# Mutating a minibinder against the flagellar secretion chaperone FliS

The target was the flagellar secretion chaperone FliS from a Bdellovibrionales bacterium.

Target sequence: MNNKKPINAYRTTQANTASRGTLLLMMYEGAIRFIRLAIAANEQGKHDEKLEKIKRARAIVQELQRTLDYEKGGSLAFQLDRLYGFVNNRLMRGSIEKEPKVLEEAIEVLQTLLGGWREAVQNFEHSDKAVQKTNK

Starting minibinder: DEERSEEFKEFIKWFMKMAEELLEERDAKRKKKKGSDDDYEDIREEAKLVVALIRLVFKKNPPKALFFFLGLFGSKDAYEIFAKYLKEE

Modelled complex:
């Protein structure tokens, strides 16, 4: 599908970068949403629904963990891996335990990370728009 | 672009040094506070440290920081997988 390399290659690269930033935010938001749905299902005694939502959340977090680039990320990639490992552990325990506390702990970690990423992506988008305005 | 690559390598070296210093400082404080075995509280502090690193790096150079962090998640397949899970609700 990528047959052309015209002068617009630079614009395509920037669009892909912004798209990937949005994708990262959506992955975090999606994982958190599925965990919240699992907690709601747990409160309603809907065990099968709870397990299905946990499975979806785990898939997202495992993908985040799998795609880490340790050569580029170094210490940060290792720290993210540890945080994702904690979240995966809490999601696995949440599948077994009746108390939703471990699921809430998983949400807290993801929300903390999401807050940092959201701020970063928003600052980038504002900076990019300001540059475009000044360049008329 | 080779000049931009060298600038980016210097930026990454700076980032790695700052990250290691912050992590060592947190580890030293955690050892002094030793006595609790609550893994959740330790993880919360690690998450806050990661966020602090993200904020520090984005203050210095937002475009290079964003490019670097998205390079950590280098697979285009992740987009397709995520879109699938979102559509299935």
């Amino acid at each position: 599908m990528n047959n052309k390399k015209p002068i617009n290659a630079y614009r395509t690269t920037q669009a892909n970068t912004a798209s990937r930033g949005t994708l990262l935010l959506m992955m975090y938001e999606g994982a958190i949403r599925f965990i919240r749905l699992a907690i709601a299902a747990n409160e309603q005694g809907k065990h099968d629904e709870k397990l299905e939502k946990i499975k979806r959340a785990r898939a997202i977090v495992q993908e985040l963990q799998r795609t880490l680039d340790y050569e580029k990320g170094g210490s940060l990639a290792f720290q993210l891996d540890r945080l994702y490992g904690f979240v995966n552990n809490r999601l696995m325990r949440g599948s077994i335990e009746k108390e939703p506390k471990v699921l809430e702990e998983a949400i807290e970690v993801l929300q903390t990370l999401l807050g940092g990423w959201r701020e970063a992506v928003q600052n980038f988008e504002h900076s990019d728009k300001a540059v475009q305005k000044t360049n008329k | 672009d080779e000049e931009r690559s060298e600038e980016f390598k210097e930026f990454i070296k700076w980032f790695m040094k700052m990250a290691e210093e912050l992590l060592e400082e947190r580890d030293a404080k955690r050892k002094k506070k030793k006595g609790s075995d609550d893994d959740y509280e330790d993880i919360r502090e690690e998450a806050k440290l990661v966020v602090a690193l993200i904020r520090l790096v984005f203050k210095k150079n937002p475009p290079k920081a964003l490019f670097f962090f998205l390079g950590l998640f280098g697979s285009k397949d992740a987009y397709e997988i995520f879109a699938k899970y979102l559509k299935e609700e």

Nothing was tested at the bench; every structure and every effect on binding was a computed prediction.

1. The first mutant had methionine in place of Glu88, a loop residue near the binder's C-terminus whose backbone hydrogen-bonded to the target's Arg56. Engineered into the starting design, the mutation was predicted to preserve binding, and the starting design remained the running best. Methionine made the same hydrogen bond, probably because a bond through the backbone asked little of the side chain.

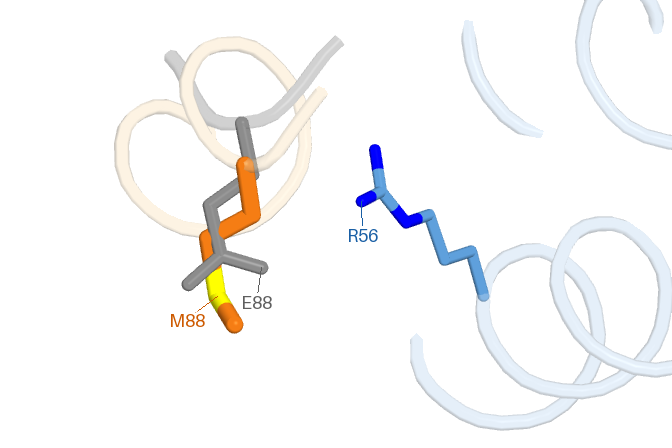
Methionine in place of Glu88 beside the target's Arg56, with the old side chain gray, the new one orange and the target's residue blue. In every panel, a dashed line is a polar contact in that particular model; only those that persist from model to model count as bonds in the text.

2. Next came asparagine in place of Ile54 and methionine in place of Phe73. Both old residues, on helices 2 and 3 respectively, lay against the target's Trp117; Phe73 also touched its Leu24 and Leu68 and made a backbone hydrogen bond to its Arg20. This binder was a weaker predicted hit than the running best and was dropped. It could not be placed reliably on the target, so its contacts were unknown. A polar amide plausibly suited Trp117 poorly, but the two mutations were not separated.

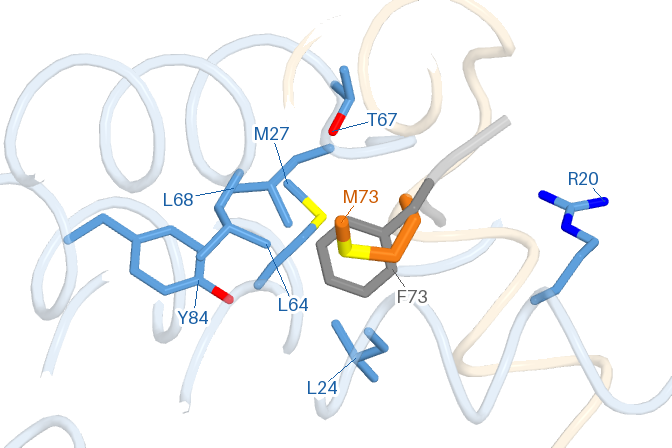
Methionine in place of Phe73, near the target's Arg20, Leu24 and Leu68.

3. This mutant combined phenylalanine in place of Tyr40, alanine in place of Leu72 and leucine in place of Tyr79. Tyr40, on helix 2, had touched the target's Phe86, Glu105 and Glu108, and Tyr79, on helix 4, its Leu23. Leu72, on helix 3, had covered the target's Lys72, Gly73 and Leu76 and shared a backbone hydrogen bond with its Asp69. As for binding, the mutant was modelled to hold on much like the running best, which stayed. Phe40 and Leu79 kept their partners, while Ala72 only rested against Asp69. Fresh packing elsewhere, on the target's Leu24, Met27 and Leu80, may have offset that loss.

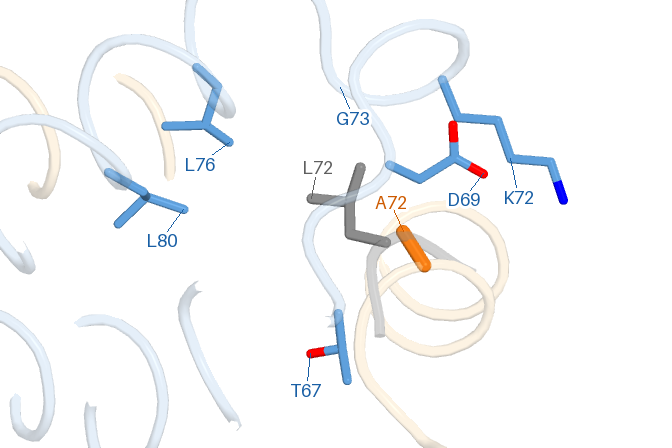
Alanine in place of Leu72, near the target's Asp69, Lys72, Gly73 and Leu76.

4. Helix 2 then received glutamate in place of Tyr40 and alanine in place of Glu46. The tyrosine had lain against the target's Phe86, Glu105 and Glu108, and Glu46 had formed a salt bridge with its Arg82. Built into the running best, the pair loosened predicted binding and was set aside. No trustworthy bound arrangement emerged. Repulsion between the new carboxylate and the target's glutamates was a reasonable suspect, though neither mutation was tried alone.

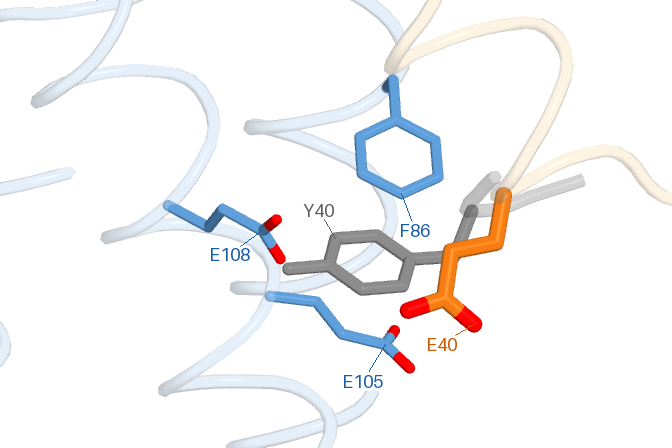
Glutamate in place of Tyr40, with the target's Phe86, Glu105 and Glu108.

5. On helix 3, alanine went in place of Pro63, which touched the target's Phe124, and isoleucine in place of Phe73, which met its Arg20, Leu24, Leu68 and Trp117. The resulting binder was computed to be a hit comparable to the running best and was not carried forward. Ala63 still reached Phe124. Ile73 kept both leucines, lost Trp117 and moved its backbone hydrogen bond from Arg20 to the target's Thr67. An aromatic ring therefore seemed dispensable here.

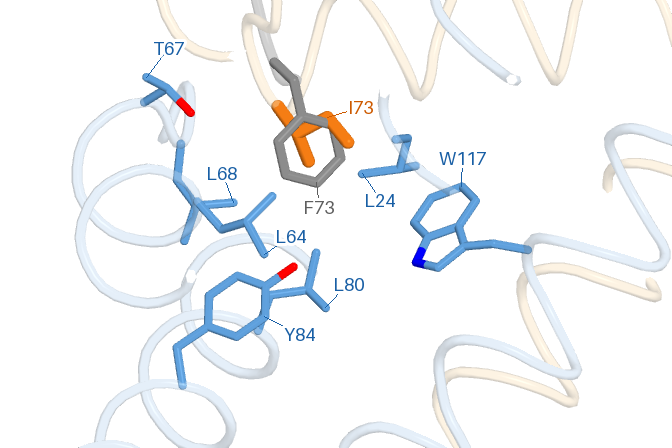
Isoleucine in place of Phe73, among the target's Leu24, Thr67, Leu68 and Trp117.

6. The next mutant carried only isoleucine in place of Glu46, the helix 2 residue salt-bridged to the target's Arg82. With this mutation, the binder was predicted to bind more tightly, and it became the running best. Ile46 gave up the salt bridge and settled against the target's Gln79 and Leu83. Covering that leucine with a nonpolar side chain was probably worth more than a charge pair that had to compete with water.

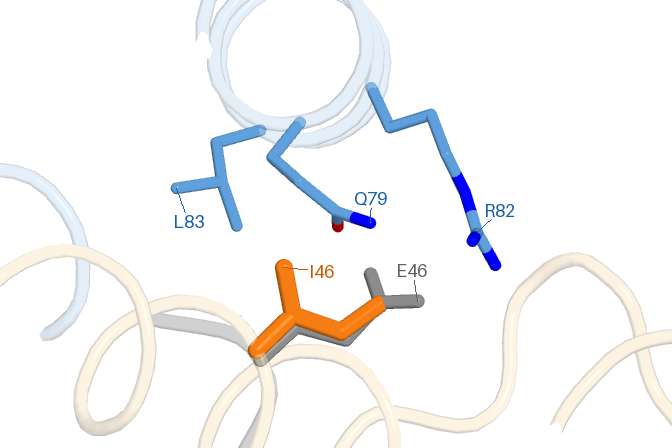
Isoleucine in place of Glu46, with the target's Gln79, Arg82 and Leu83.

7. The Ile46 design then took lysine in place of Met16 and alanine in place of both Leu72 and Phe73. Met16, on helix 1, had grazed the target around Lys72 to Leu76, a stretch that Leu72 pressed against, while Phe73 sat among the target's Leu24, Leu68, Leu80 and Trp117. Introduced into the running best, these mutations weakened computed binding and were discarded. Lys16 only brushed the target's Ser75, and Ala73 its Leu64; Ala72 kept just the backbone bond to its Asp69. Lost hydrophobic packing was the likely cost, though no single mutation could be blamed.

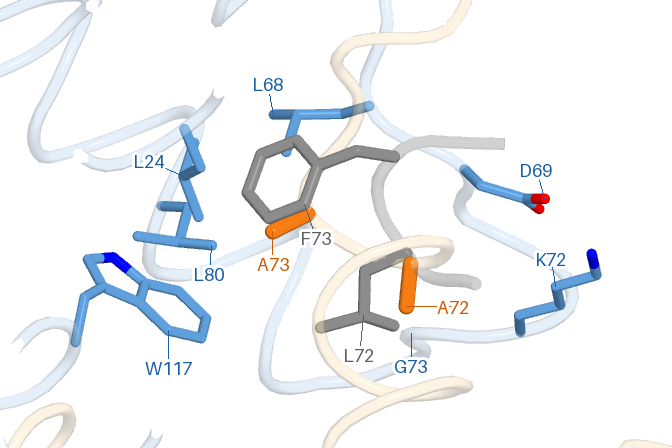
Alanines in place of Phe73 and Leu72, near the target's Leu24, Leu68, Asp69 and Trp117.

8. Arginine went in place of Asp38, a binder loop residue with a backbone hydrogen bond to the target's Arg90. The binder with this mutation was a weaker hit in the predictions than the running best, so aspartate stayed. Arg38 found no lasting partner, and the binder's Pro63 left the target's Ser127. Turning a negative charge positive near Arg90 may have disfavored the loop's approach.

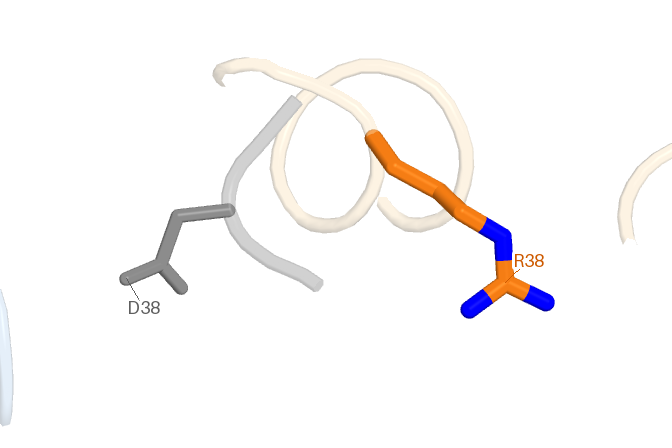
Arginine in place of Asp38, with the old binder laid onto the new pose.

9. This mutant had valine in place of Ile43 and tryptophan in place of Phe58, both on helix 2. Ile43 had contacted the target's Leu83 and Phe86, and Phe58 its Ala120. As for this pair, the binder was expected to bind far more loosely, and it was rejected. Its position on the target was too uncertain for contacts to be read. Shrinking one side chain while enlarging another may have unseated the helix, but that was conjecture.

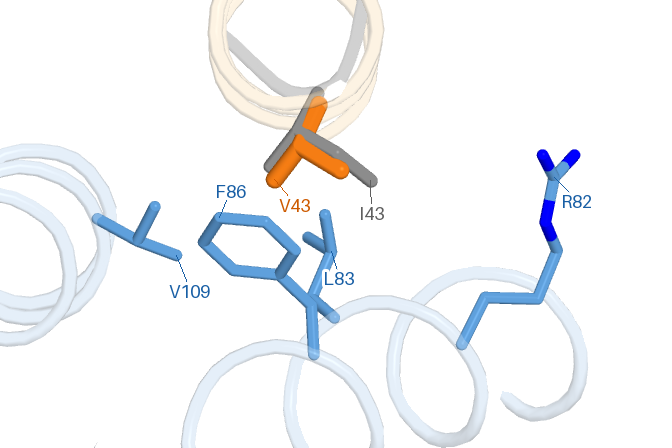
Valine in place of Ile43, near the target's Leu83, Phe86 and Val109.

10. Helix 4 received isoleucine in place of Phe82, which leaned on the target's Met26 and Met27, and lysine in place of Ala83, which had no regular partner. Engineered into the running best, the mutations left predicted binding about the same and were not kept. Ile82 touched the target's Leu23 and Met27, and Lys83 engaged nothing consistently. One hydrophobic contact apparently stood in for another.

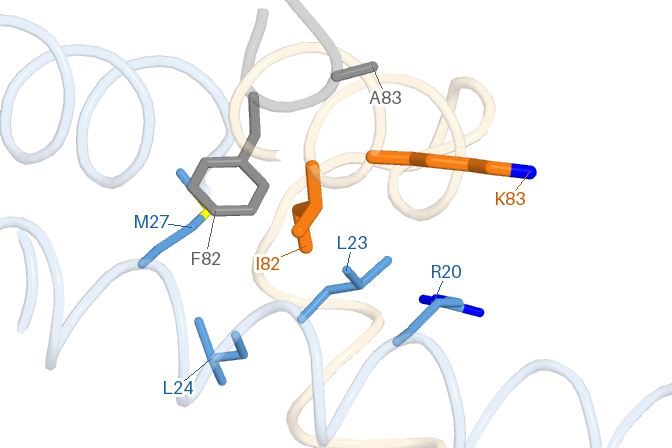
Isoleucine in place of Phe82 and lysine in place of Ala83 near the target's Leu23 and Met27, with the old binder laid onto the new pose.

11. Then came methionine in place of Phe58 and alanine in place of Phe73. The first ring had touched the target's Ala120, the second its Leu24, Leu68, Leu80 and Trp117. This binder was modelled as a weaker hit, leaving the running best unchanged. Met58 spread across the target's Ala120, Asn123 and Phe124, while Ala73 retained only Leu24 and Trp117. Space left unfilled at position 73 may have been costly, although methionine could also have contributed.

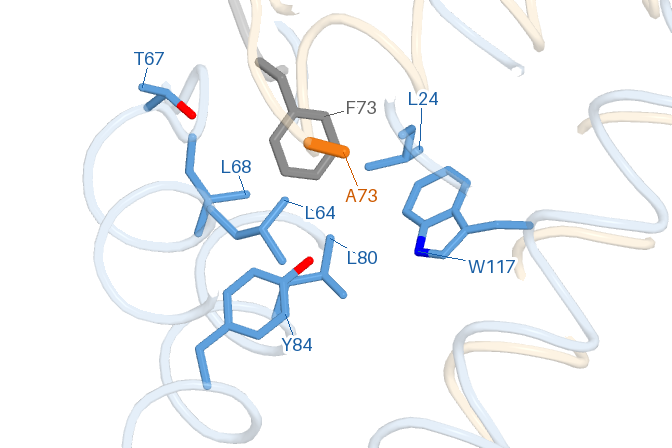
Alanine in place of Phe73, among the target's Leu24, Leu68, Leu80 and Trp117.

12. Alanine in place of Leu72 now appeared alone, removing the side chain that covered the target's Lys72, Gly73 and Leu76. On this binder, the mutation gave looser predicted binding, and leucine stayed. The backbone bond to the target's Asp69 survived, but the packing vanished, and the binder's neighboring Phe73 lost the target's Leu68 and Trp117. Leucine may thus have steadied its neighbor too. The third mutant had tolerated the same alanine, perhaps because of its accompanying mutations or different background.

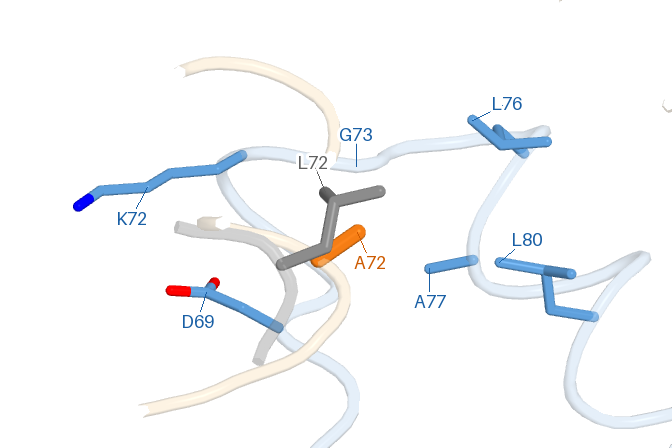
Alanine in place of Leu72, beside the target's Asp69, Lys72, Gly73 and Leu76.

13. This mutant brought arginine in place of Phe67, alanine in place of Phe73 and proline in place of the binder's Ser75. Phe67, on helix 3, had no persistent contact; Phe73 lay among the target's Leu24, Leu68, Leu80 and Trp117; and the serine, in the following loop, skimmed its Arg20 and Thr67. Built into the running best, the three greatly tightened predicted binding, and all were carried forward. Arg67 reached the target's Thr17, and Ala73 kept only Trp117. Pro75 made a backbone hydrogen bond to Arg20 and nestled against the target's Leu23, Leu24 and Met27. Proline may have stiffened the loop and supplied packing that earlier Ala73 mutants lacked, but its share was never isolated.

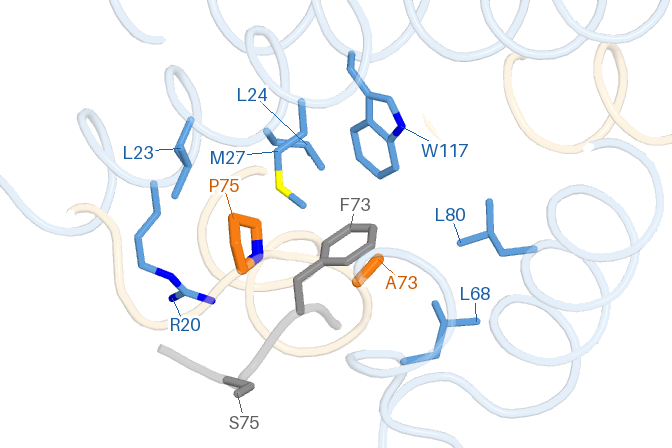
Alanine in place of Phe73 and proline in place of Ser75, near the target's Arg20, Leu23, Leu24, Met27 and Trp117.

14. That design received phenylalanine in place of its own Leu23 and alanine in place of Phe82. The leucine, on helix 1, had touched the target's Ser75 and Gln79, and Phe82 its Met26. The binder with both mutations was a stronger predicted hit and took over as the running best. Phe23 lay against Gln79, and Ala82 only grazed the target's Leu23. Those contacts did not explain the gain. A shift in seating might have, since the binder's Val50 gained the target's Leu83 and Leu113, and Met16 gained the target's Gly74.

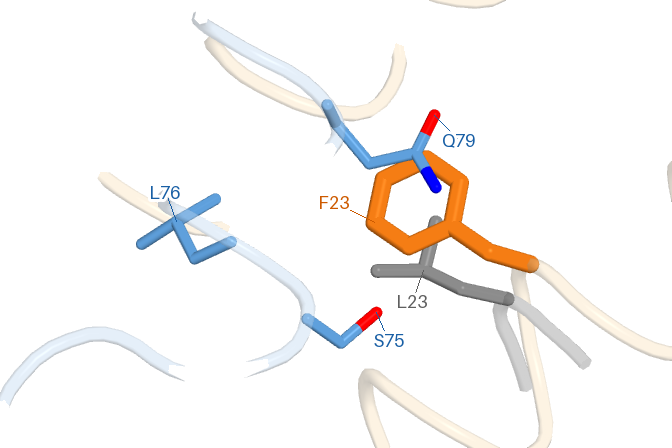
Phenylalanine in place of the binder's Leu23, with the target's Ser75, Leu76 and Gln79.

15. Glutamate went in place of Arg4, early in helix 1 and without a stable target contact. As for this charge reversal, the mutant was computed to bind about like the running best and was not adopted. Glu4 also had no lasting partner, so the position presumably lay too far from the interface for its charge to matter.

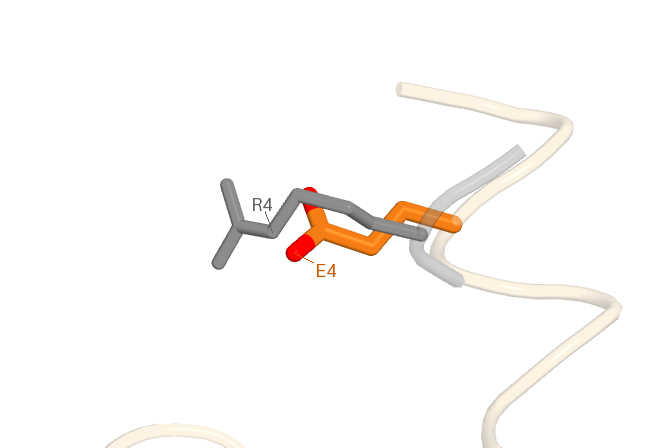
Glutamate in place of Arg4, with no target residue near enough to be drawn.

16. Next were tyrosine in place of Asp39, glutamate in place of Phe58 and isoleucine in place of Phe68. Asp39, on helix 2, had lightly touched the target's Phe86 and Arg90; Phe58 had rested on its Ala120; and Phe68, on helix 3, had brushed its Lys72. Introduced into the running best, the mutations sharply loosened modelled binding and were dropped. Tyr39 met Phe86, while Ile68 had no steady partner. Glu58 hydrogen-bonded to the target's Asn123 and Ala120 backbone but sat near its Glu119. Repulsion there may have outweighed the new bonds, though the other mutations and packing lost elsewhere could also have mattered.

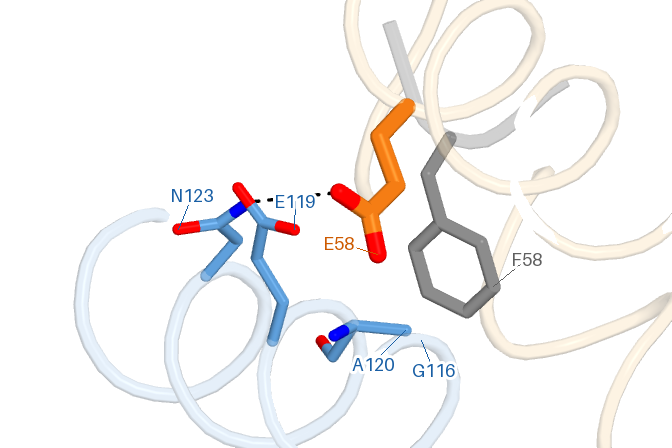
Glutamate in place of Phe58, near the target's Glu119, Ala120 and Asn123.

17. Leucine went in place of Tyr40, whose side chain lay against the target's Phe86, Glu105 and Glu108. This binder was a comparable hit in the predictions, so the running best kept tyrosine. Leu40 held Phe86 and Glu105, and the binder's Arg44 picked up Glu108. Together with the earlier phenylalanine and glutamate mutants, this suggested that nonpolar bulk mattered more here than a ring or hydroxyl.

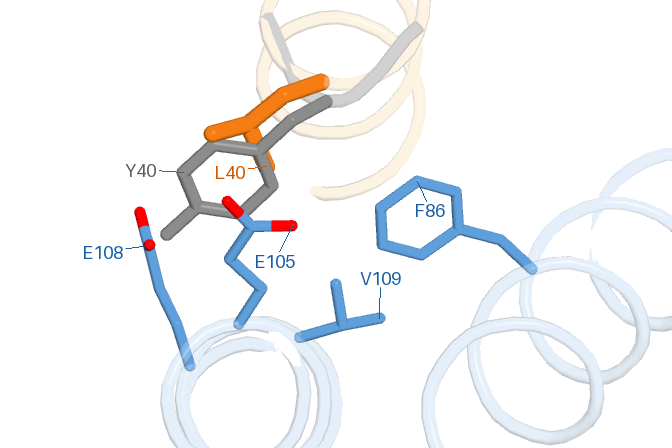
Leucine in place of Tyr40, with the target's Phe86, Glu105, Glu108 and Val109.

The overall best was the fourteenth mutant, predicted to bind far better than the starting design. It carried six mutations, giving Phe23, Ile46, Arg67, Ala73, Pro75 and Ala82.

Final sequence: DEERSEEFKEFIKWFMKMAEELFEERDAKRKKKKGSDDDYEDIREIAKLVVALIRLVFKKNPPKALRFFLGLAGPKDAYEIAAKYLKEE

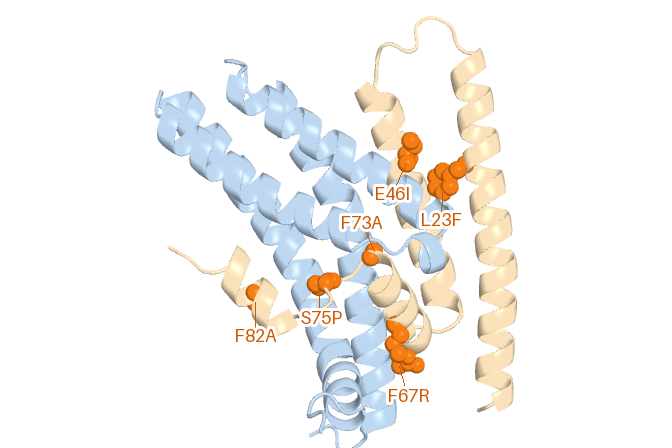
The whole final complex, with the target pale blue, the binder pale orange and the side chains that differ from the start as orange spheres.

What the predictions favored against FliS was a broad nonpolar face. On the binder's helix 2, Ile43, Ile46, Ala47, Val50, Val51 and Ile54 covered the target's Leu83, Phe86, Leu113 and Trp117, flanked by a sizable hydrophobic residue at position 40 and phenylalanine at 58. At position 46, isoleucine was preferred even over a salt-bridging glutamate. The binder's Phe69, Leu70, Leu72 and Pro75 extended the face, with the last three adding backbone hydrogen bonds to the target's Arg20 or Asp69. Around it, acidic binder residues paired with the target's Arg82 and Arg33, and the binder's Arg55 with the target's Glu119.

The predictions disfavored arginine at binder position 38 and, on its own, alanine at 72. With less certainty, because the mutations came in groups, they argued against glutamate at 40 or 58 near the target's own glutamates, asparagine at 54, and valine at 43 combined with tryptophan at 58. Alanine at 73 was favored only alongside Arg67 and Pro75, which suggested giving up that large side chain only when other packing could replace it.